Mutating a nanobody against a bacterial S4 domain protein

The target, an RNA-binding S4 domain-containing protein from Pseudomonadota: MPASHSQTAPGATQRLDLWLWYARLFKTRRLAAHAVQGGKVHLNDQRVKAAHVVRVEDALSVSRSGYTLRLTVRALPLRRGPAAEAEQCYEETAASRAQRETVAEQQRLAAACMPRSAERPTRQGRRELRRLRGRE

The starting nanobody: EVQLVESGGGLVQPGGSLRLSCVGSGRFLNEYSVGWYRQAPGQEPEFLARITVSNVARYADSVKGRFTISRDLAKSTVYLQMDYLKPEDTAVYYCNASDFFGDDEAWGQGTQVTVSS

The predicted pose of the binder on its target:
């Protein structure tokens, strides 16, 4: 089910750093390129350069803290659209998705606990609640 | 950075209904999944429901069938419709926005829901 804003020509390719950014796996193209150059991204089990091209059906792995994202490329998007469009560009393995969701939920619940665990007065609890609302 | 504000809490009788709102800054629903959590005094925080950027909802077993999560992209708002409320639903309710990896996340300040005669 390719996204409506993607390349469908046979043999189509796209730079890996651009694809990673369009697929919303990195916040900027520069961050995507840096991760590829640093060996955090493997294409078909090989370390590659950021300028290397990607094709539909390529296997990617992206190293993250605590797990490795594993996916198959399903489309080559023409832009960085909303997250729903980006998610149509790949298929994540079931094991990868399960681990990612577990790590994220553990982090959310840990963050939600912090104001409650203050042994200090209400001032301490208020500081922790501000921290939980966003990054500061 | 996304800012979230919950509203719609209050006092309601058992069996009643309440709709919570979580309003976020900008077009945050284009990037973030949104979940609802609650915490009663002396208890651990509890996951209730989460809706993805692709509009797929999931629910904790404890609230399935009674609570409904939904989104309105135009209003940058996520709702939690709570029906058939019970005294044990009394808690502070929080919304959470997270991106795909959980690297960028935000919590609201919470809204009190009290179910009492």
């Amino acid at each position: 089910m390719p996204a409506s804003h993607s390349q469908t020509a046979p043999g189509a390719t796209q730079r890996l750093d651009l694809w990673l950014w369009y697929a919303r796996l990195f916040k900027t193209r520069r961050l995507a390129a840096h991760a590829v150059q640093g060996g955090k991204v493997h294409l078909n089990d090989q370390r590659v350069k950021a300028a290397h091209v990607v094709r539909v059906e390529d296997a990617l792995s992206v190293s993250r803290s605590g797990y490795t994202l594993r996916l198959t490329v399903r489309a080559l998007p023409l832009r960085r659209g909303p997250a729903a469009e980006a998610e149509q560009c790949y298929e994540e393995t079931a094991a990868s998705r399960a681990q990612r969701e577990t790590v994220a939920e553990q982090q959310r619940l840990a963050a939600a606990c912090m104001p409650r665990s203050a042994e200090r007065p209400t001032r301490q609890g208020r500081r922790e609640l501000r921290r939980l609302r966003g990054r500061e | 950075e996304v800012q979230l504000v919950e509203s719609g809490g209050g006092l309601v009788q058992p069996g009643g209904s309440l709709r919570l709102s979580c309003v976020g800054s900008g077009r945050f629903l284009n990037e973030y999944s949104v979940g609802w959590y609650r915490q009663a005094p002396g208890q651990e925080p509890e996951f209730l429901a989460r809706i993805t950027v692709s509009n797929v909802a999931r629910y904790a077993d404890s609230v399935k069938g009674r609570f409904t999560i939904s989104r309105d992209l135009a209003k940058s708002t996520v709702y939690l419709q709570m029906d058939y409320l019970k005294p044990e639903d009394t808690a502070v309710y929080y919304c959470n926005a997270s991106d795909f990896f959980g690297d960028d996340e935000a919590w609201g300040q919470g809204t009190q829901v009290t179910v009492s005669s």

The site centres on a target helix carrying R100, E105, R108 and A112. Nearby lie the stretch from P82 to E87, a loop bearing R24, L25 and K27, and strand residues R64, L69 and Y90. Each chain is numbered sequentially, without an antibody numbering scheme. All structures and effects described here come from a structural model and remain unverified by experiment.

Each mutation changes a binder residue. Each mutant is made from, and compared with, the best design so far, called the working design.

Mutant 1. In E31D/F100Y, the original E31 in CDR1 only grazes the target's R24 and A83. F100 in CDR3 rests against the target's L69, Y90 and R100. Would this mutant be expected to bind less well than the working design? Prediction: no, about as well, so it is not kept. D31 forms a salt bridge with target R24, and Y100 hydrogen-bonds to target E92 and R100. The binder's D99 loses its salt bridge to target K27, so gains and losses may cancel.

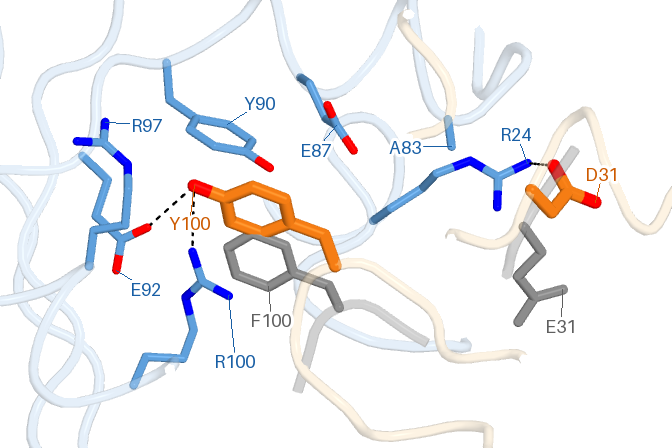
E31D/F100Y near target R24, E92 and R100, with old side chains gray, new ones orange and target residues blue. Only one of the repeated predictions is pictured each time, with dashes for its possible hydrogen bonds; the description keeps to bonds found in a majority of the models.

Mutant 2. S98D/F101E alters CDR3, where S98 hydrogen-bonds to target R108 and F101 lies against target L25, R64, Y67, L69 and R100. Does it raise modelled binding? Prediction: it does not; it lowers it sharply. The pose moves, with D98 pairing with target R108 and E101 with target R24 and R80. These salt bridges probably cannot replace a well-buried aromatic ring, though either mutation could be responsible.

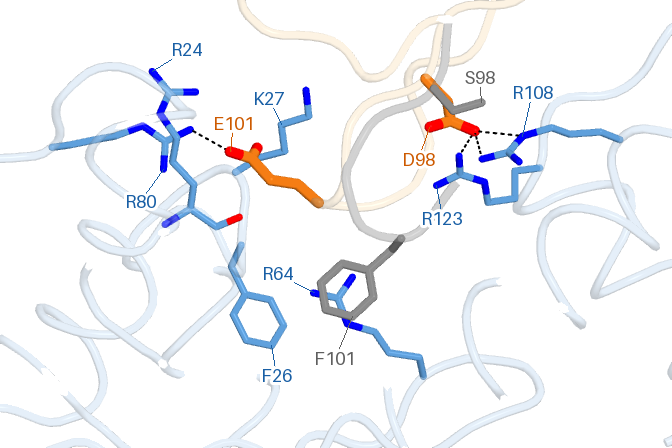
S98D/F101E near target R24, R80 and R108, with the old binder laid onto the new pose.

Mutant 3. R50Y/S98D replaces R50 in CDR2, which lies against target R108 despite their shared positive charge, and S98, which hydrogen-bonds to the same arginine. What is the verdict? Prediction: strongly detrimental. The model finds no reliable way to seat the binder. Relieving charge repulsion looks attractive, but larger or differently shaped groups may fit poorly around target R108.

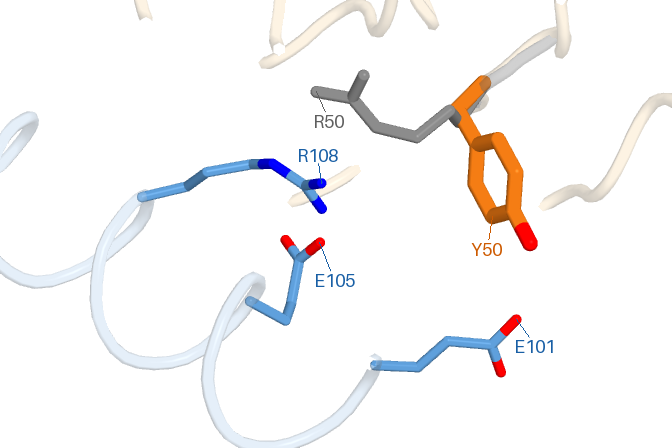
R50Y near target E101, E105 and R108, with the mutant laid onto the earlier pose.

Mutant 4. A106G removes a methyl group from a CDR3 residue that has no lasting contact with the target. Would it be expected to bind less well? Prediction: no, it would bind better, and it becomes the working design. G106 makes no lasting contact either, so the contacts do not explain the gain. Glycine's backbone freedom may help the loop settle.

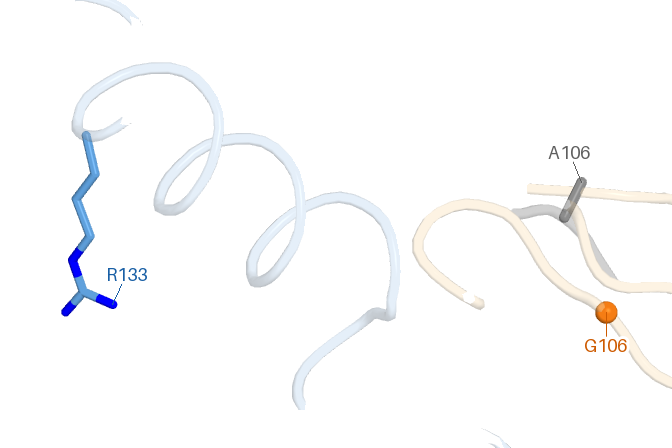
A106G, shown with target R133.

Mutant 5. R50Y/F100Y changes R50, next to target R108, and F100, which now nestles among target L25, L69, E87, Y90 and R100. Does it raise modelled binding? Prediction: no, it lowers it greatly. No dependable pose emerges. Since F100Y is tolerated in mutant 1 and R50Y also appears in mutant 3, suspicion falls on tyrosine at position 50, although it is never tested alone.

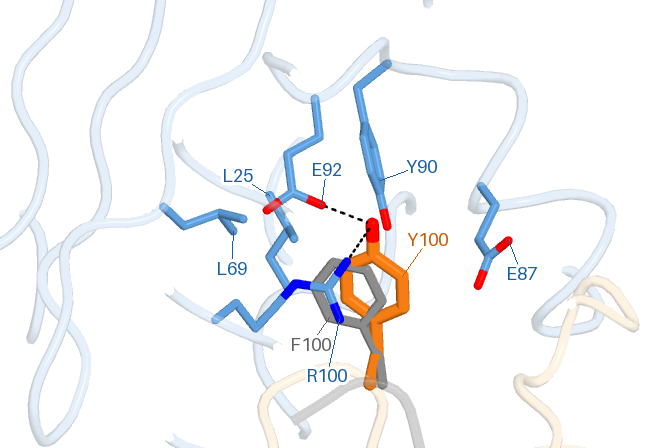
F100Y among target L25, L69, E87, Y90, E92 and R100.

Mutant 6. F100I replaces the ring that lies among target L25, L69, E87, Y90 and R100 with a branched aliphatic side chain. What is the verdict? Prediction: strongly detrimental. I100 keeps the backbone hydrogen bond to target R100 but loses the side-chain packing. Hydrophobicity alone seems insufficient, as this pocket probably needs the reach and flat face of an aromatic ring.

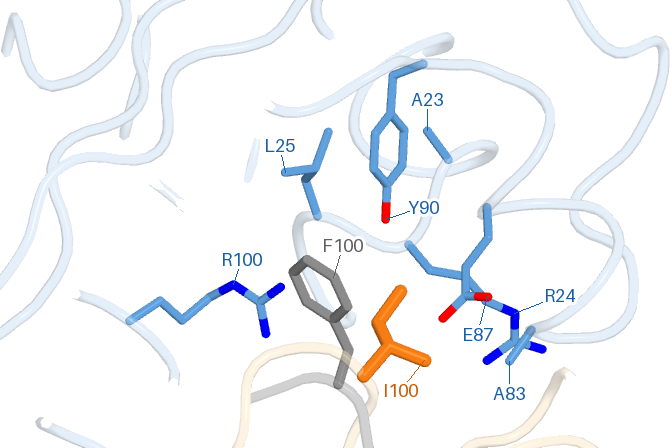
F100I near target L25, E87, Y90 and R100.

Mutant 7. D104I/E105D alters CDR3, where the binder's D104 has no persistent target contact and its E105 only brushes target A111. Would it be expected to bind less well? Prediction: no, it would bind better, and both mutations join A106G in the working design. I104 packs against target R108, while D105 has no stable contact. The binder also gains a salt bridge from R50 to target E105 and hydrogen bonds from N30 to target A84 and from S54 to target E87, though its F101 loses touch with target L69 and R100. Isoleucine plausibly suits the hydrocarbon stem of the arginine, but the effects of the two mutations cannot be separated.

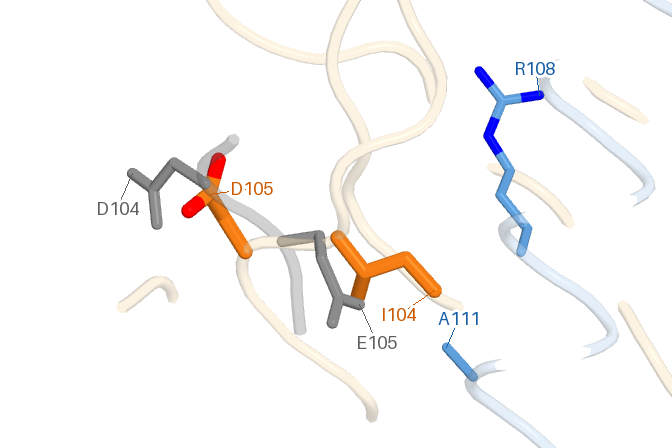
D104I/E105D near target R108 and A111, with the old binder laid onto the new pose.

Mutant 8. G102S adds a side chain where CDR3 skims target A104, Q107 and R108. Does it raise modelled binding? Prediction: no, it lowers it substantially. S102 presses against target A104 and the pose shifts. The binder's S98 no longer packs on target R108, and its D99 loses a backbone hydrogen bond to that residue. Glycine probably allows a close approach, or a backbone turn, that serine cannot match.

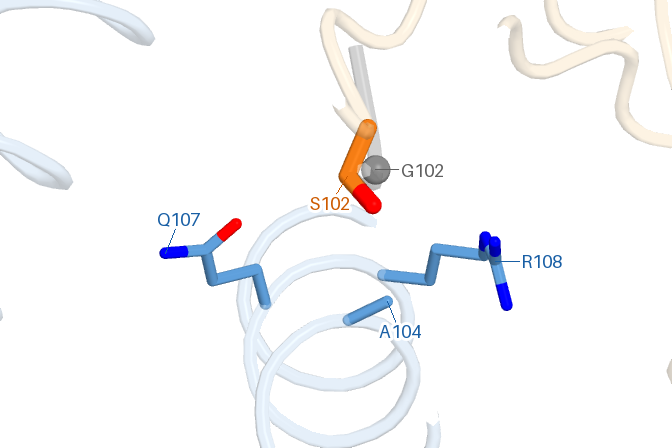
G102S beside target A104, Q107 and R108.

Mutant 9. F100N/F101Y changes both CDR3 phenylalanines: F100 touches target L69, E87, Y90 and R100, and F101 touches target L25 and R64. What is the verdict? Prediction: strongly detrimental. N100 hydrogen-bonds to target E87 but gives up the ring's packing, while Y101 keeps its predecessor's partners and adds target R100 and R135. Given mutant 6, losing the ring at position 100 is the likelier cause.

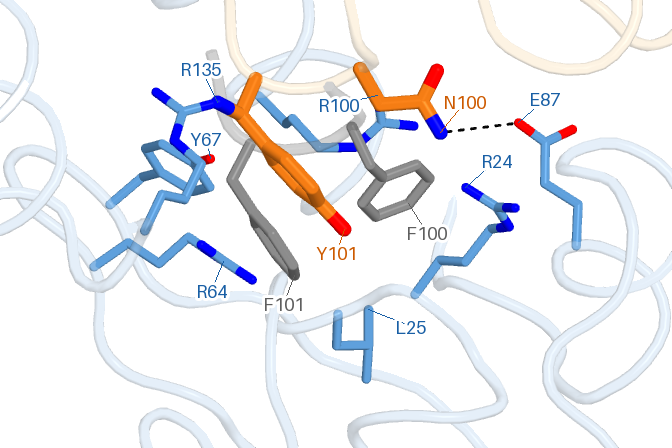
F100N/F101Y near target L25, R64, E87, R100 and R135.

Mutant 10. S33D/S98L replaces S33 in CDR1, at the edge of contact with target R108, and S98, which both hydrogen-bonds to and packs against that arginine. Would it be expected to bind less well? Prediction: yes, far less well. The model cannot place the binder with confidence. Aspartate might complement the arginine's charge, but leucine removes a hydroxyl and adds bulk, and this pairing cannot show which mutation matters.

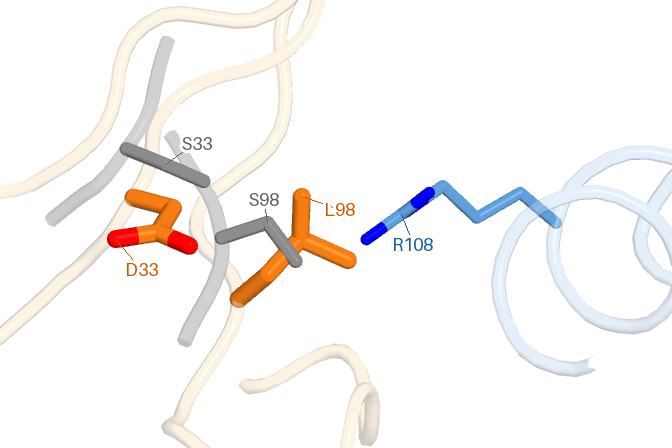
S33D/S98L around target R108.

Mutant 11. S98L alone swaps the serine that hydrogen-bonds to target R108 for a larger, nonpolar residue. Does it raise modelled binding? Prediction: no, it lowers it sharply. Again no trustworthy pose appears. S98L is therefore enough to account for mutant 10, leaving the effect of S33D unknown. The lost hydrogen bond, crowding or both may be the cause.

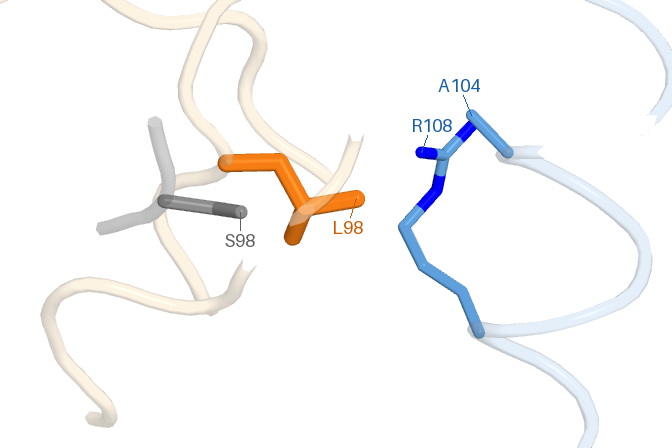
S98L near target A104 and R108.

Mutant 12. N30E/F101P changes N30 in CDR1, whose backbone hydrogen-bonds to the backbone of target A83 and A84, and F101, which leans on target L25 and R64. What is the verdict? Prediction: strongly detrimental. The binder sits differently, with E30 keeping only the bond to target A83 and P101 only the contact with target R64. Proline covers less surface and constrains the loop, which may explain the loss, though N30E could contribute.

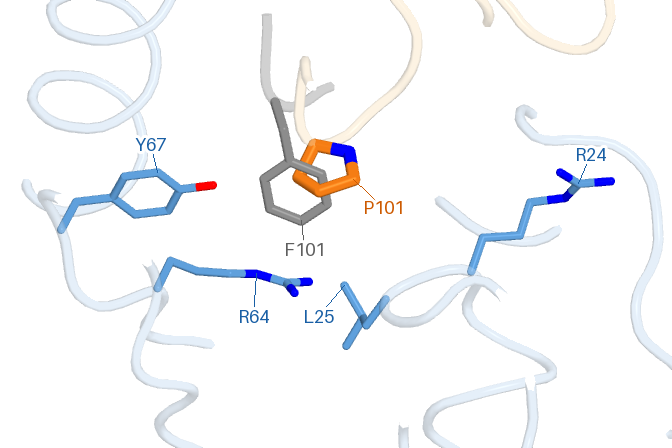
F101P near target R24, L25, R64 and Y67.

Mutant 13. V53A/F101V shrinks V53 in CDR2, which sits against target A83, A84 and E87, and F101, which meets target L25 and R64. Would it be expected to bind less well? Prediction: yes, much less well. A53 scarcely reaches target A83, V101 loses target L25, and the backbone bonds from binder N30 disappear. Both smaller side chains probably leave gaps, and neither can be singled out.

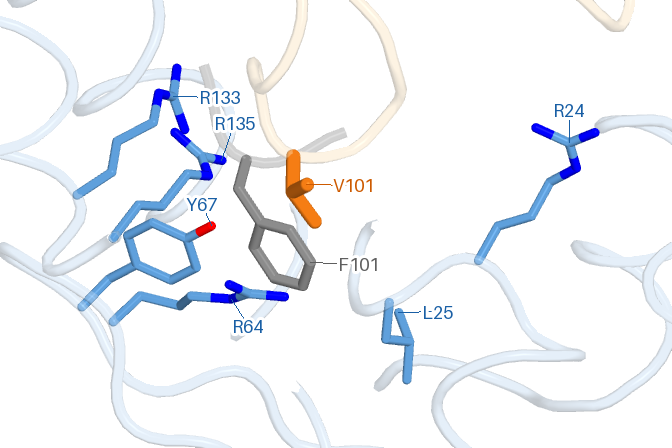
F101V near target L25, R64 and Y67.

Mutant 14. R50L/V53F replaces R50, which now pairs with target E105 while lying against target R108, and V53, which covers target A83, A84 and E87. Does it raise modelled binding? Prediction: no, it lowers it. L50 still packs on target R108 and F53 retains valine's partners, but the salt bridge is gone, as is the hydrogen bond from framework Y37 to target E105. Losing these links may outweigh any relief of repulsion, though the bulk of F53 could also matter.

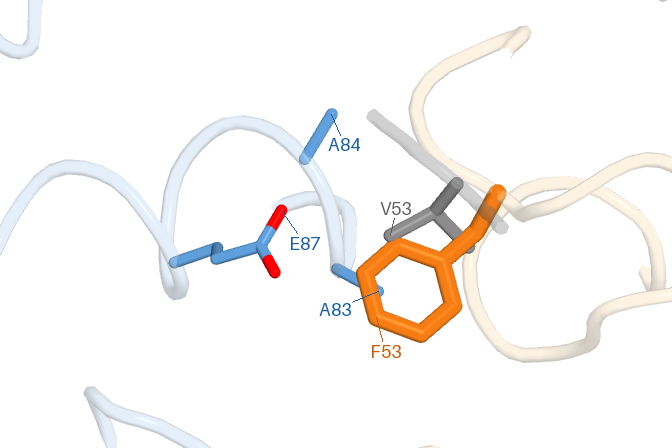
V53F against target A83, A84 and E87.

Mutant 15. S98Q puts a longer polar side chain in place of the serine that touches and hydrogen-bonds to target R108. What is the verdict? Prediction: strongly detrimental. Q98 keeps both interactions and adds a hydrogen bond to the backbone of target A104, yet the pose changes and the binder's E31 loses target R24 and P82. Taken with the aspartate and leucine mutants, this suggests that position 98 has little room for anything larger than serine.

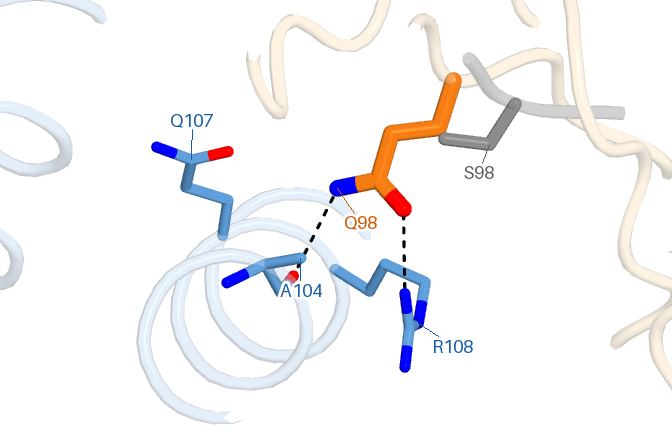
S98Q near target A104, Q107 and R108.

Mutant 16. V53I/R58Q alters CDR2, where V53 contacts target A83, A84 and E87, and R58 forms salt bridges with target E101 and E105. Would it be expected to bind less well? Prediction: yes, far less well. Neither new residue holds a contact, and binder N30 loses its backbone bonds. Removing the positive charge facing the target's glutamates is a plausible cause, but V53I may share responsibility.

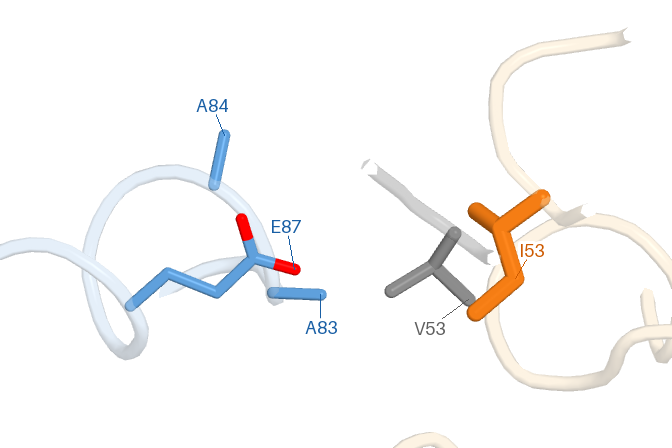
V53I near target A83, A84 and E87.

The best design overall is mutant 7, carrying D104I/E105D/A106G. It is predicted to bind better than the starting nanobody, and its interface is modelled with confidence.

Its sequence: EVQLVESGGGLVQPGGSLRLSCVGSGRFLNEYSVGWYRQAPGQEPEFLARITVSNVARYADSVKGRFTISRDLAKSTVYLQMDYLKPEDTAVYYCNASDFFGDIDGWGQGTQVTVSS

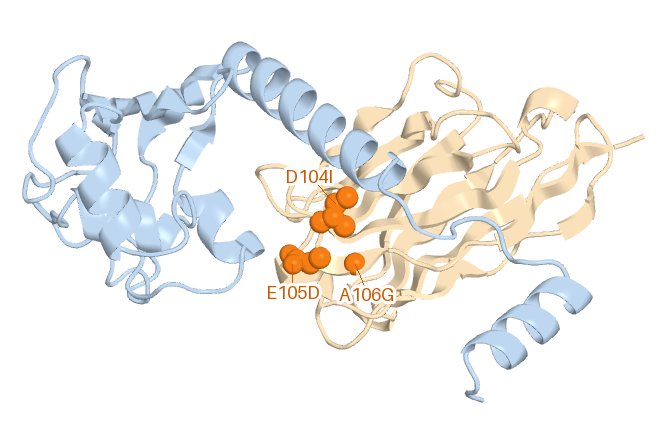
The final complex, with the target pale blue, the binder pale orange and side chains that differ from the start shown as orange spheres.

The predictions favor a close fit around target R108: a small serine at binder position 98, glycine at 102, and I104 against the arginine, in the company of D105 and G106. They favor an aromatic ring at binder position 100, phenylalanine or apparently tyrosine, for the pocket by target Y90 and R100. They also support keeping binder F101 against target L25 and R64, V53 against target A83 and A84, and R50 and R58 facing the target's acidic E105 and E101, although these positions are only ever changed alongside another.

The binder's N30 backbone, its salt bridges from E31 to target R24 and from D99 to target K27, and its framework residues Y37, P45, F47 and W107 along the target helix complete the modelled interface. The predictions argue against enlarging binder positions 98 or 102, removing the ring at 100, or accepting a new hydrogen bond or salt bridge at the cost of the existing fit.